Substitutions in an antibody Fv modelled against a GOLD domain-containing protein

The target is a GOLD domain-containing protein from Rhabditina, a group of nematodes, and the sequence used may be just one domain of it. The binder is an antibody Fv, with VH and VL each numbered sequentially from the first residue shown. Nothing here is measured: every structure and every effect on binding is a computed prediction.

Target: EIADRLSAKRDPIHSSKYWTPDDLAPAVSNLTRVNIPAGRKMNISFVLKSTSPAHFVINRYGNRTYGMSILYSSSQDPSIDTSEMVDWSPFFEYPSMPTVDRMRERAPGPGVYRVVFHNETAWIRSLDVCYRVVFEDDNG

Starting Fv: VH: EVQLVESGGGLVQPGGSLRLSCAASGFTISRYRMHWVRQAPGKGLEWVASIIVSLGLTYYADSVKGRFTISADTSKNTAYLQMNSLRAEDTAVYYCARETDGPYGDGFDYWGQGTLVTVSS VL: DIQMTQSPSSLSASVGDRVTITCRASQSIGNFLAWYQQKPGKAPKLLIYSASTLQSGVPSRFSGSRSGTDFTLTISSLQPEDFATYYCQQSYNGPSLTFGQGTKVEIK

Computed backbone of the complex, before any changes:
């Protein structure tokens, strides 16, 4: 067990210099990986059915600066048109962190949550993003 | 109901200009990528230009780069294609299309009826 | 640019036939491929996007699949309304989209 954690720590000291690759490797391996081509974006929809209070939680990692926004609708239809949804978490460009970045926000209610990863301004380079979304029930 | 209605096509001499309009209803173009696609008589589909309306980012096929300009006016919910220095090979039906709102945002789910542009001496 | 090569350029078939149309990309494009149907004098209609996802309202006899850079549109049992021209289109390269040259499906 100790050896397993230590064996993942064989990389050189980075310029940010006080973290280890082990913290990135396990978190990234547990996330869904997507590649977003130059000039494209990617939408991922999640449905919260429960009316009980909950938090929207996203763990995320980009191999470089990545754009993200989140839209919301009280509709239960995951194919709902983006034009019918509202901006819940507005567009922002996030830095590539040495560790998986965790965002946790109180969910506005049941409905569709559409995460949008953006690479529209790229002319050549694709963007690698890893993510995992869960809804954490406040009762537990 | 989503609708796209093109207008502004017609007959023009080589070297001339035309401006095509694509009036959108049933959705707000500011959240979408809009496209122009043309089809010469008896030929296949050719992508011409795209705009990511919210960002003002534009892309063009090599065959029209420098001559055509795609734009949008969100207050009128309308996209435009300004065509300059027209050539005989630009003769085609011009379609306006909206990119899907699917998970990967690919494919054009709504198209207008098309407007004919004829470039002839 | 990414070139999309469709085959065949045309085919003749009877109602009830299984029809297969292929499209080959000149490079890897992942699942960024759409299929369209076009009837004479009409705008194209989206059938399939993301290589295999059926657009809402499109009959289930249509399906799409991918093997590497080869993409297939299948009509499991051809109907009279399916006689049309079919186009594939890549959207992997966001700054430069391309269509295949089309496949005309005619009544035998």

The site is mostly loops, with some strand and a little helix. One part runs from target Pro37 through Arg40 and Lys41 to Asn43. A second surrounds target Asp81 and Thr82, with Arg114 nearby, and a third is the loop from target Glu120 to Trp123. In the starting model, VL meets the Pro37 end and Trp123, CDR-H2 lies against the Glu120 loop, and CDR-H1 and CDR-H3 each reach both the Arg40 and Asp81 regions. Each mutant is built on the current lead, initially the starting Fv, and compared with it.

1. VH R31H/D101N. VH Arg31, in CDR-H1, forms a salt bridge with target Asp87, packs against Thr82 and hydrogen-bonds to the backbone of Thr82 and Met85. VH Asp101, in CDR-H3, pairs with target Arg114 and both packs against and hydrogen-bonds to Thr82, although it lies near the like charge of Asp81. The mutant is predicted to bind more weakly and is dropped. Its placement on the target is uncertain, so no new contacts can be assigned. Each substitution takes away a charge used in a salt bridge, and either could be responsible.

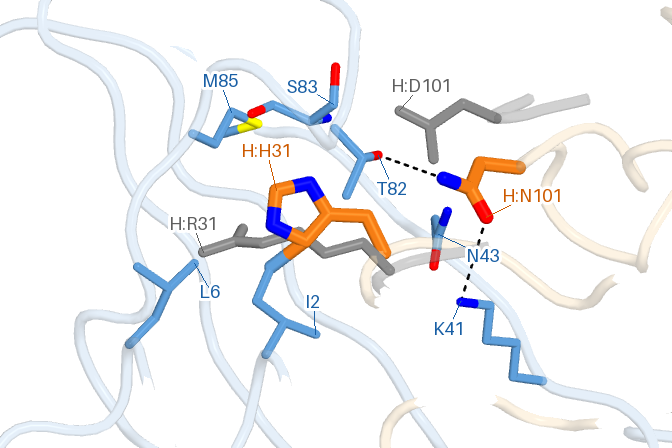
VH R31H/D101N, with old side chains in gray, new ones in orange and target residues, including Lys41, Asn43, Thr82 and Met85, in blue. These views use one predicted model apiece and draw its polar contacts as dashes; the description keeps to bonds found in a majority of the models.

2. VH R98K/D106E. Both positions are in CDR-H3, where Arg98 makes a salt bridge with target Asp81 and Asp106 only grazes target Arg40. Predicted affinity is lower, and the lead stands. The model does not settle on a binding mode. Since both charges are preserved, reach or shape may be the problem: lysine lacks arginine's flat, forked hydrogen-bonding group, and glutamate is longer than aspartate. The two effects cannot be separated.

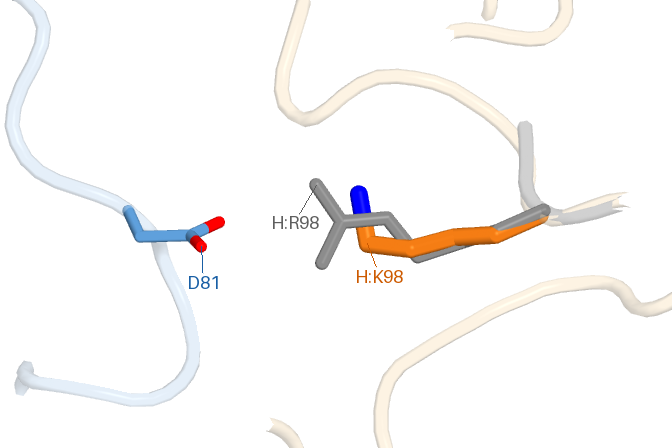
VH R98K beside target Asp81, with the mutant laid onto the earlier design's pose.

3. VH L55E/G102K. Leu55, in CDR-H2, rests against target Glu120, and Gly102, in CDR-H3, hydrogen-bonds through its backbone to target Asn43. The pair is predicted to diminish binding and is not kept. No reliable pose emerges. Plausibly, the new glutamate is repelled by target Glu120, or the lysine crowds a spot that has held no side chain.

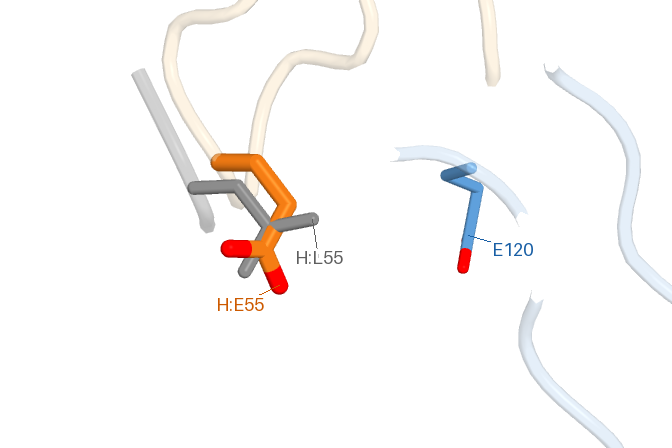
VH L55E next to target Glu120.

4. VH D101Y. This single substitution replaces the aspartate that engages target Thr82 and Arg114. Predicted binding is reduced, so Asp101 stays. The mutant cannot be placed with confidence, but the loss belongs to this position alone. A large neutral ring probably cannot stand in for a compact carboxylate in such polar surroundings, even though it removes the like charge near target Asp81.

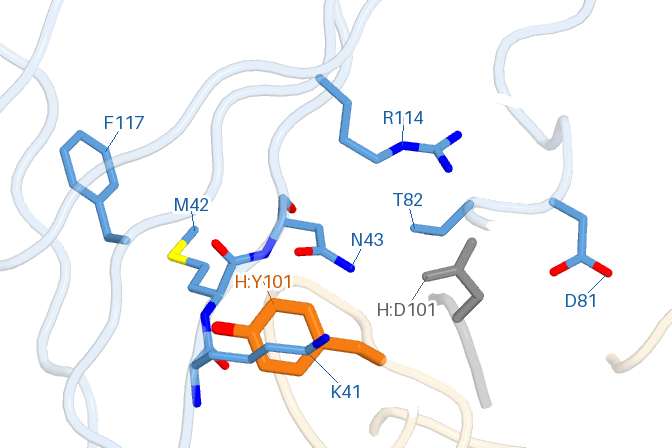
VH D101Y among target Lys41, Asn43, Asp81, Thr82 and Arg114, with the mutant overlaid on the earlier pose.

5. VH Y32R/R33Q. In CDR-H1, Tyr32 hydrogen-bonds to target Asp81, while Arg33 bonds to the backbone of target Gly39 and sits near the like charge of Arg40. The mutant is predicted to bind more weakly and is set aside, with its pose unresolved. On charge alone, both substitutions look reasonable. The result suggests that the shape and hydrogen bonding of at least one original side chain count for more.

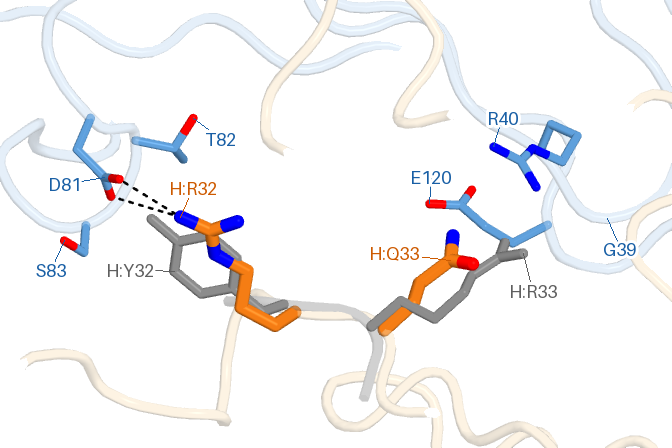
VH Y32R/R33Q with target Gly39, Arg40, Asp81 and Ser83.

6. VH D101N with VL G94W. VH Asp101 is the partner of target Thr82 and Arg114, and VL Gly94, in CDR-L3, shares a backbone-to-backbone hydrogen bond with target Ala38. Predicted affinity is lower, leaving the lead as it is. The modelled complex is too uncertain to read contacts from. Loss of the VH charge may contribute, as may the bulk of tryptophan where two backbones meet. Mutant 1 also contains D101N, but neither tests it alone.

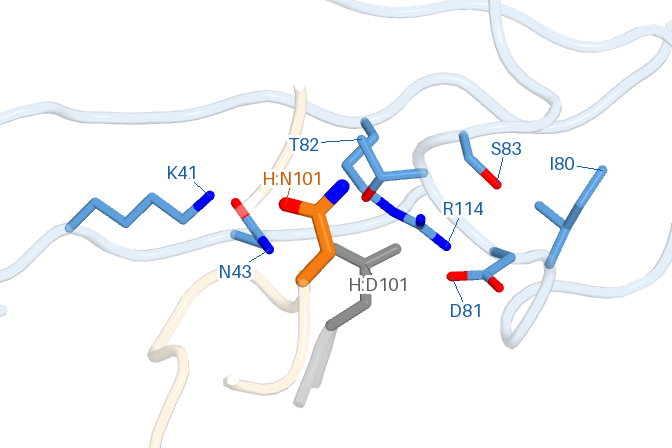
VH D101N near target Lys41, Asp81, Thr82 and Arg114, with the mutant superimposed on the earlier pose.

7. VH P103G. Pro103, in CDR-H3, makes a backbone-to-backbone hydrogen bond with target Asn43. The substitution is predicted to diminish binding and is discarded. No well-defined pose is found. Glycine could in principle make the same bond, so the likelier cost is flexibility: the proline ring may hold the loop in a shape that suits the target strand.

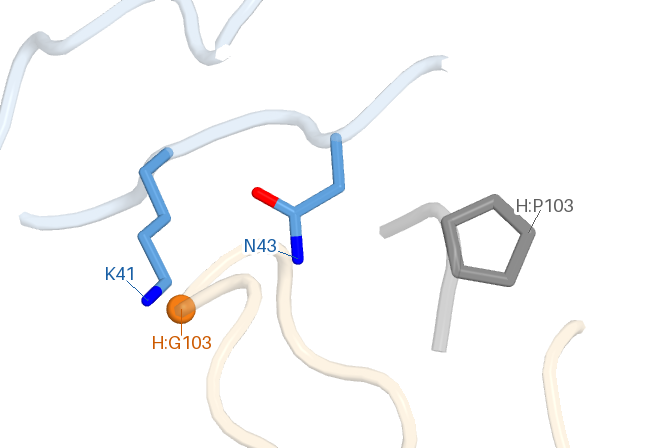
VH P103G by target Lys41 and Asn43, with the mutant set onto the earlier pose.

8. VH I52H/D101H. Ile52, in CDR-H2, packs against target Glu120, and Asp101 holds the polar contacts with target Thr82 and Arg114. Predicted binding is reduced, and neither substitution is retained. The mutant's position on the target is doubtful. As with asparagine and tyrosine, histidine at VH 101 gives up the negative charge, though swapping the nonpolar Ile52 for a polar ring could also be at fault.

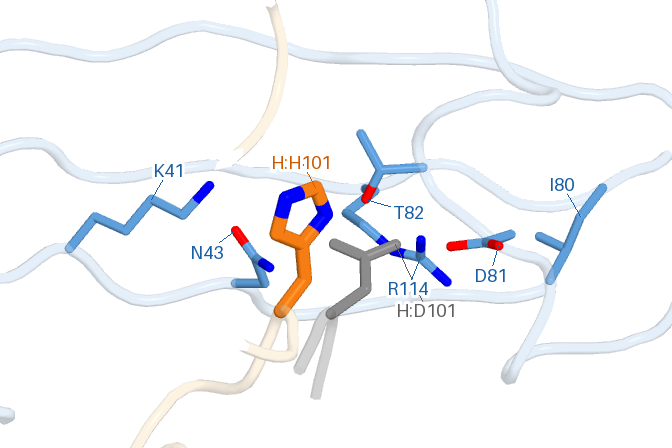
VH D101H with target Lys41, Asn43, Asp81, Thr82 and Arg114, shown on the earlier design's pose.

9. VH T58V. Thr58, in CDR-H2, makes only glancing contact with target Trp123. The mutant is predicted to bind more tightly and becomes the current lead. Val58 is just as marginal to the interface, so the contacts do not explain the gain. Exchanging a hydroxyl for a methyl might subtly settle the neighbouring VH Leu57 and Tyr59, which do lie against the target.

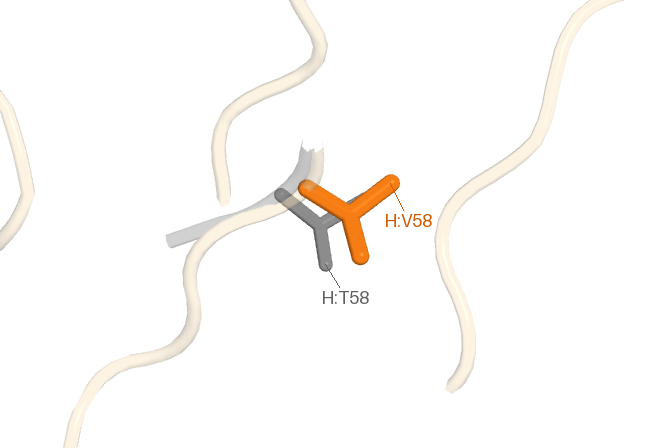
VH T58V, with no target residue close enough to be drawn.

10. VH Y104M with VL Y92F. In the current lead, VH Tyr104, in CDR-H3, packs against target Met42 and bonds through its backbone to Arg40. VL Tyr92, in CDR-L3, lies against target Pro37. Predicted affinity is lower, so the T58V lead stands. There is no dependable model of the new contacts. Trading a rigid ring for flexible methionine seems the bigger disturbance, but the lost VL hydroxyl cannot be ruled out.

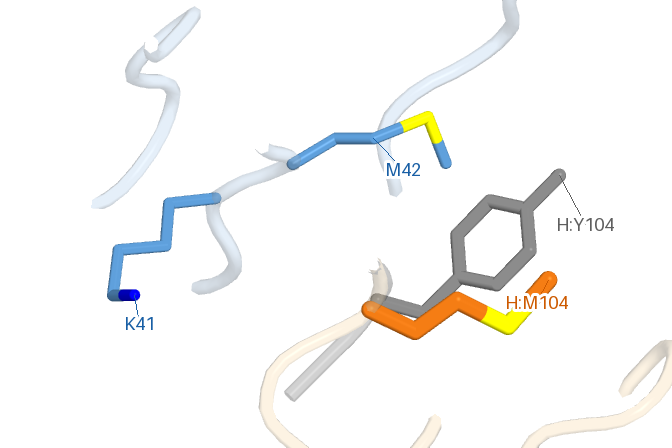
VH Y104M beside target Lys41 and Met42.

11. VH I52Y with VL G94E. VH Ile52 packs against target Glu120, and VL Gly94 pairs its backbone with that of target Ala38. The mutant is predicted to bind much more weakly and is abandoned. Its binding mode is undetermined. Both positions receive larger side chains, as they do in mutants 6 and 8, which suggests limited room at one or both. Neither is varied on its own here or in those mutants.

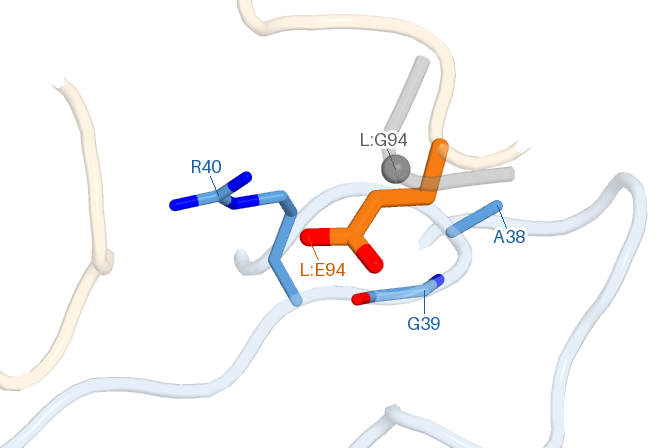
VL G94E near target Ala38, Gly39 and Arg40, with the mutant laid over the earlier pose.

12. VH G105P with VL F32W. VH Gly105, in CDR-H3, hydrogen-bonds through its backbone to target Arg40, and VL Phe32, in CDR-L1, packs against target Pro37. Together the substitutions are predicted to boost binding, and both join T58V in the current lead. VL Trp32 now covers target Arg40 and Met42 as well as Pro37, whereas VH Pro105 has no consistent target contact. VH Arg33 comes to rest against target Arg40, which loses its bonds to the backbones of VH Tyr104 and VL Ser91. VH Asp101 gains a salt bridge with target Lys41, and a bond from its side chain to the target Thr82 backbone gives way to one from its own backbone to Thr82. The broader indole surface and a stiffer CDR-H3 are both plausible causes, and neither is isolated.

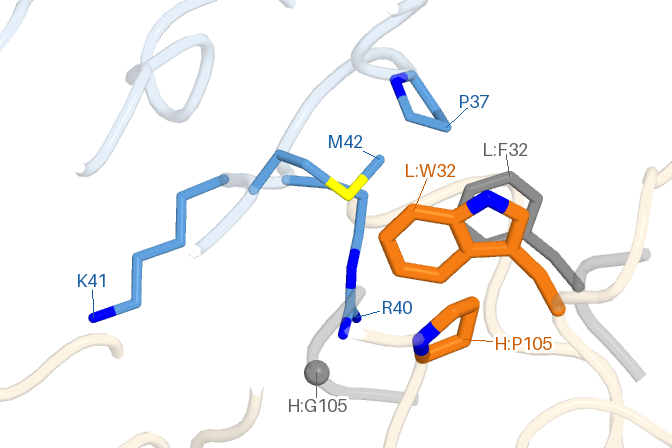
VH G105P and VL F32W with target Pro37, Arg40, Lys41 and Met42.

13. VH R31K. In the current lead, Arg31 hydrogen-bonds to the backbone of target Thr82 and packs against Ser83; the starting salt bridge with Asp87 is no longer seen. Predicted affinity is much higher, and Lys31 is carried forward. The lysine still packs against target Ser83 and now bonds to that residue's backbone. CDR-H3 also gains contacts: Asp101 pairs backbone to backbone with target Thr82, Pro103 meets Ser79, and Pro105 meets Asn43. A slimmer side chain that stays long and positive, unlike the histidine of mutant 1, may let both loops seat more closely.

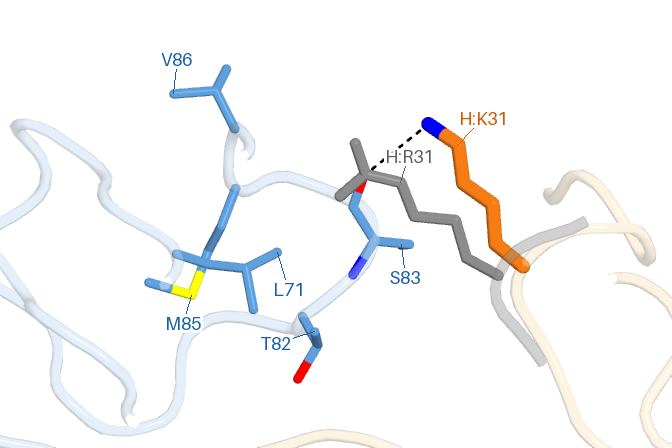
VH R31K with target Thr82, Ser83, Met85 and Val86.

14. VH V53P with VL N93Y. VH Val53, in CDR-H2, has no persistent contact with the target, and VL Asn93, in CDR-L3, just brushes target Ala38 and Trp123. Predicted binding is improved, and both substitutions enter the current lead. VL Tyr93 packs against target Ala38 and hydrogen-bonds to the backbone of Trp123, while VL Pro95 loses its contact with Ala38. VH Pro53 still has no steady partner. Tyrosine's longer reach between two target loops is the visible explanation, but the proline may also help by shaping CDR-H2.

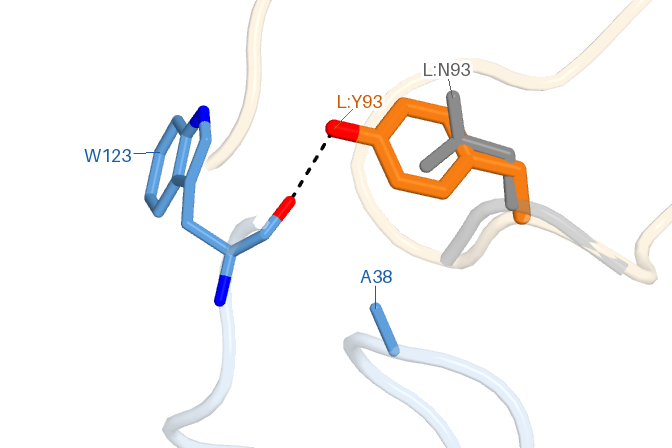
VL N93Y with target Ala38 and Trp123.

15. VH R98N. Arg98 still forms its salt bridge with target Asp81. The mutant is predicted to bind far more weakly, so the arginine is retained. Asn98 makes no lasting target contact. Also lost are the packing of VH Tyr32 against target Ser83, a VH Asp101 bond to Thr82 and the VH Gly102 backbone bond to Arg114. New contacts from VL Ser91 to target Arg40 and VL Tyr93 to Trp123 evidently do not compensate. The salt bridge appears to anchor this side of the interface, and mutant 2 hints, without isolating it, that arginine's geometry matters along with its charge.

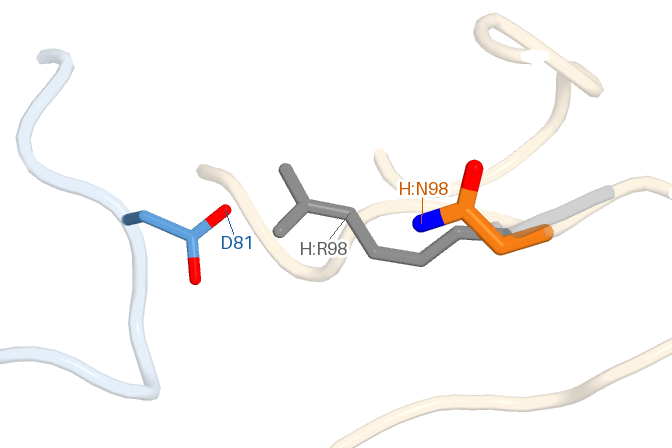
VH R98N and target Asp81.

The best design is mutant 14, which carries VH R31K/V53P/T58V/G105P and VL F32W/N93Y. Its predicted affinity is much higher than that of the starting Fv, and its interface is modelled with confidence.

Final Fv: VH: EVQLVESGGGLVQPGGSLRLSCAASGFTISKYRMHWVRQAPGKGLEWVASIIPSLGLVYYADSVKGRFTISADTSKNTAYLQMNSLRAEDTAVYYCARETDGPYPDGFDYWGQGTLVTVSS VL: DIQMTQSPSSLSASVGDRVTITCRASQSIGNWLAWYQQKPGKAPKLLIYSASTLQSGVPSRFSGSRSGTDFTLTISSLQPEDFATYYCQQSYYGPSLTFGQGTKVEIK

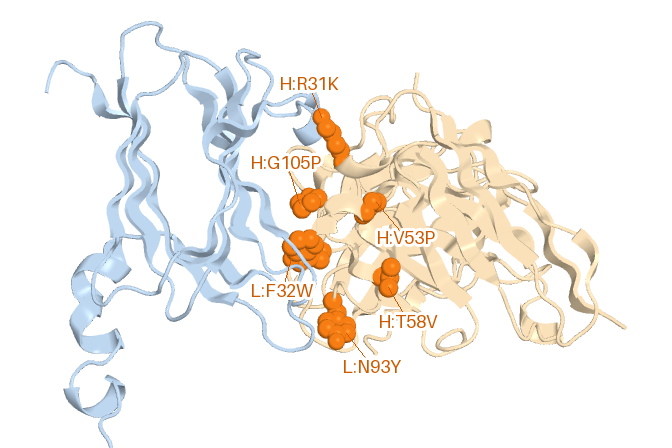
The whole final complex, with the target in pale blue, the binder in pale orange and the side chains that differ from the start as orange spheres.

Against this target, the predictions favor a precisely fitted polar core. Target Asp81 is best met by arginine at VH 98, with VH Tyr32 adding hydrogen bonds to Asp81 and Ser83. VH 101 calls for a small acid, which in the final model pairs with target Lys41 and bonds to Asn43 and Thr82. Lysine is preferred to arginine at VH 31, beside target Ser83, and proline to glycine at VH 103. Single substitutions support the choices at VH 31, 98, 101 and 103, as well as valine at VH 58, whose benefit is unexplained. The salt bridge from VH Glu99 to target Arg40 persists but is untested.

Around that core, the predictions favor large aromatics on VL: tryptophan at 32 over target Pro37, Arg40 and Met42, and tyrosine at 93 between Ala38 and Trp123. Each arrives together with a VH proline, at 105 and 53 respectively, so the credit is shared. Paired substitutions also argue, less firmly, for keeping the aliphatic VH Ile52 and Leu55 against target Glu120, and glycine at VH 102 and VL 94, where the backbone makes the contact. The changes to avoid are those that neutralize VH Arg98 or Asp101 or loosen CDR-H3, and probably those that face target Glu120 with another acid or add bulk at those glycines.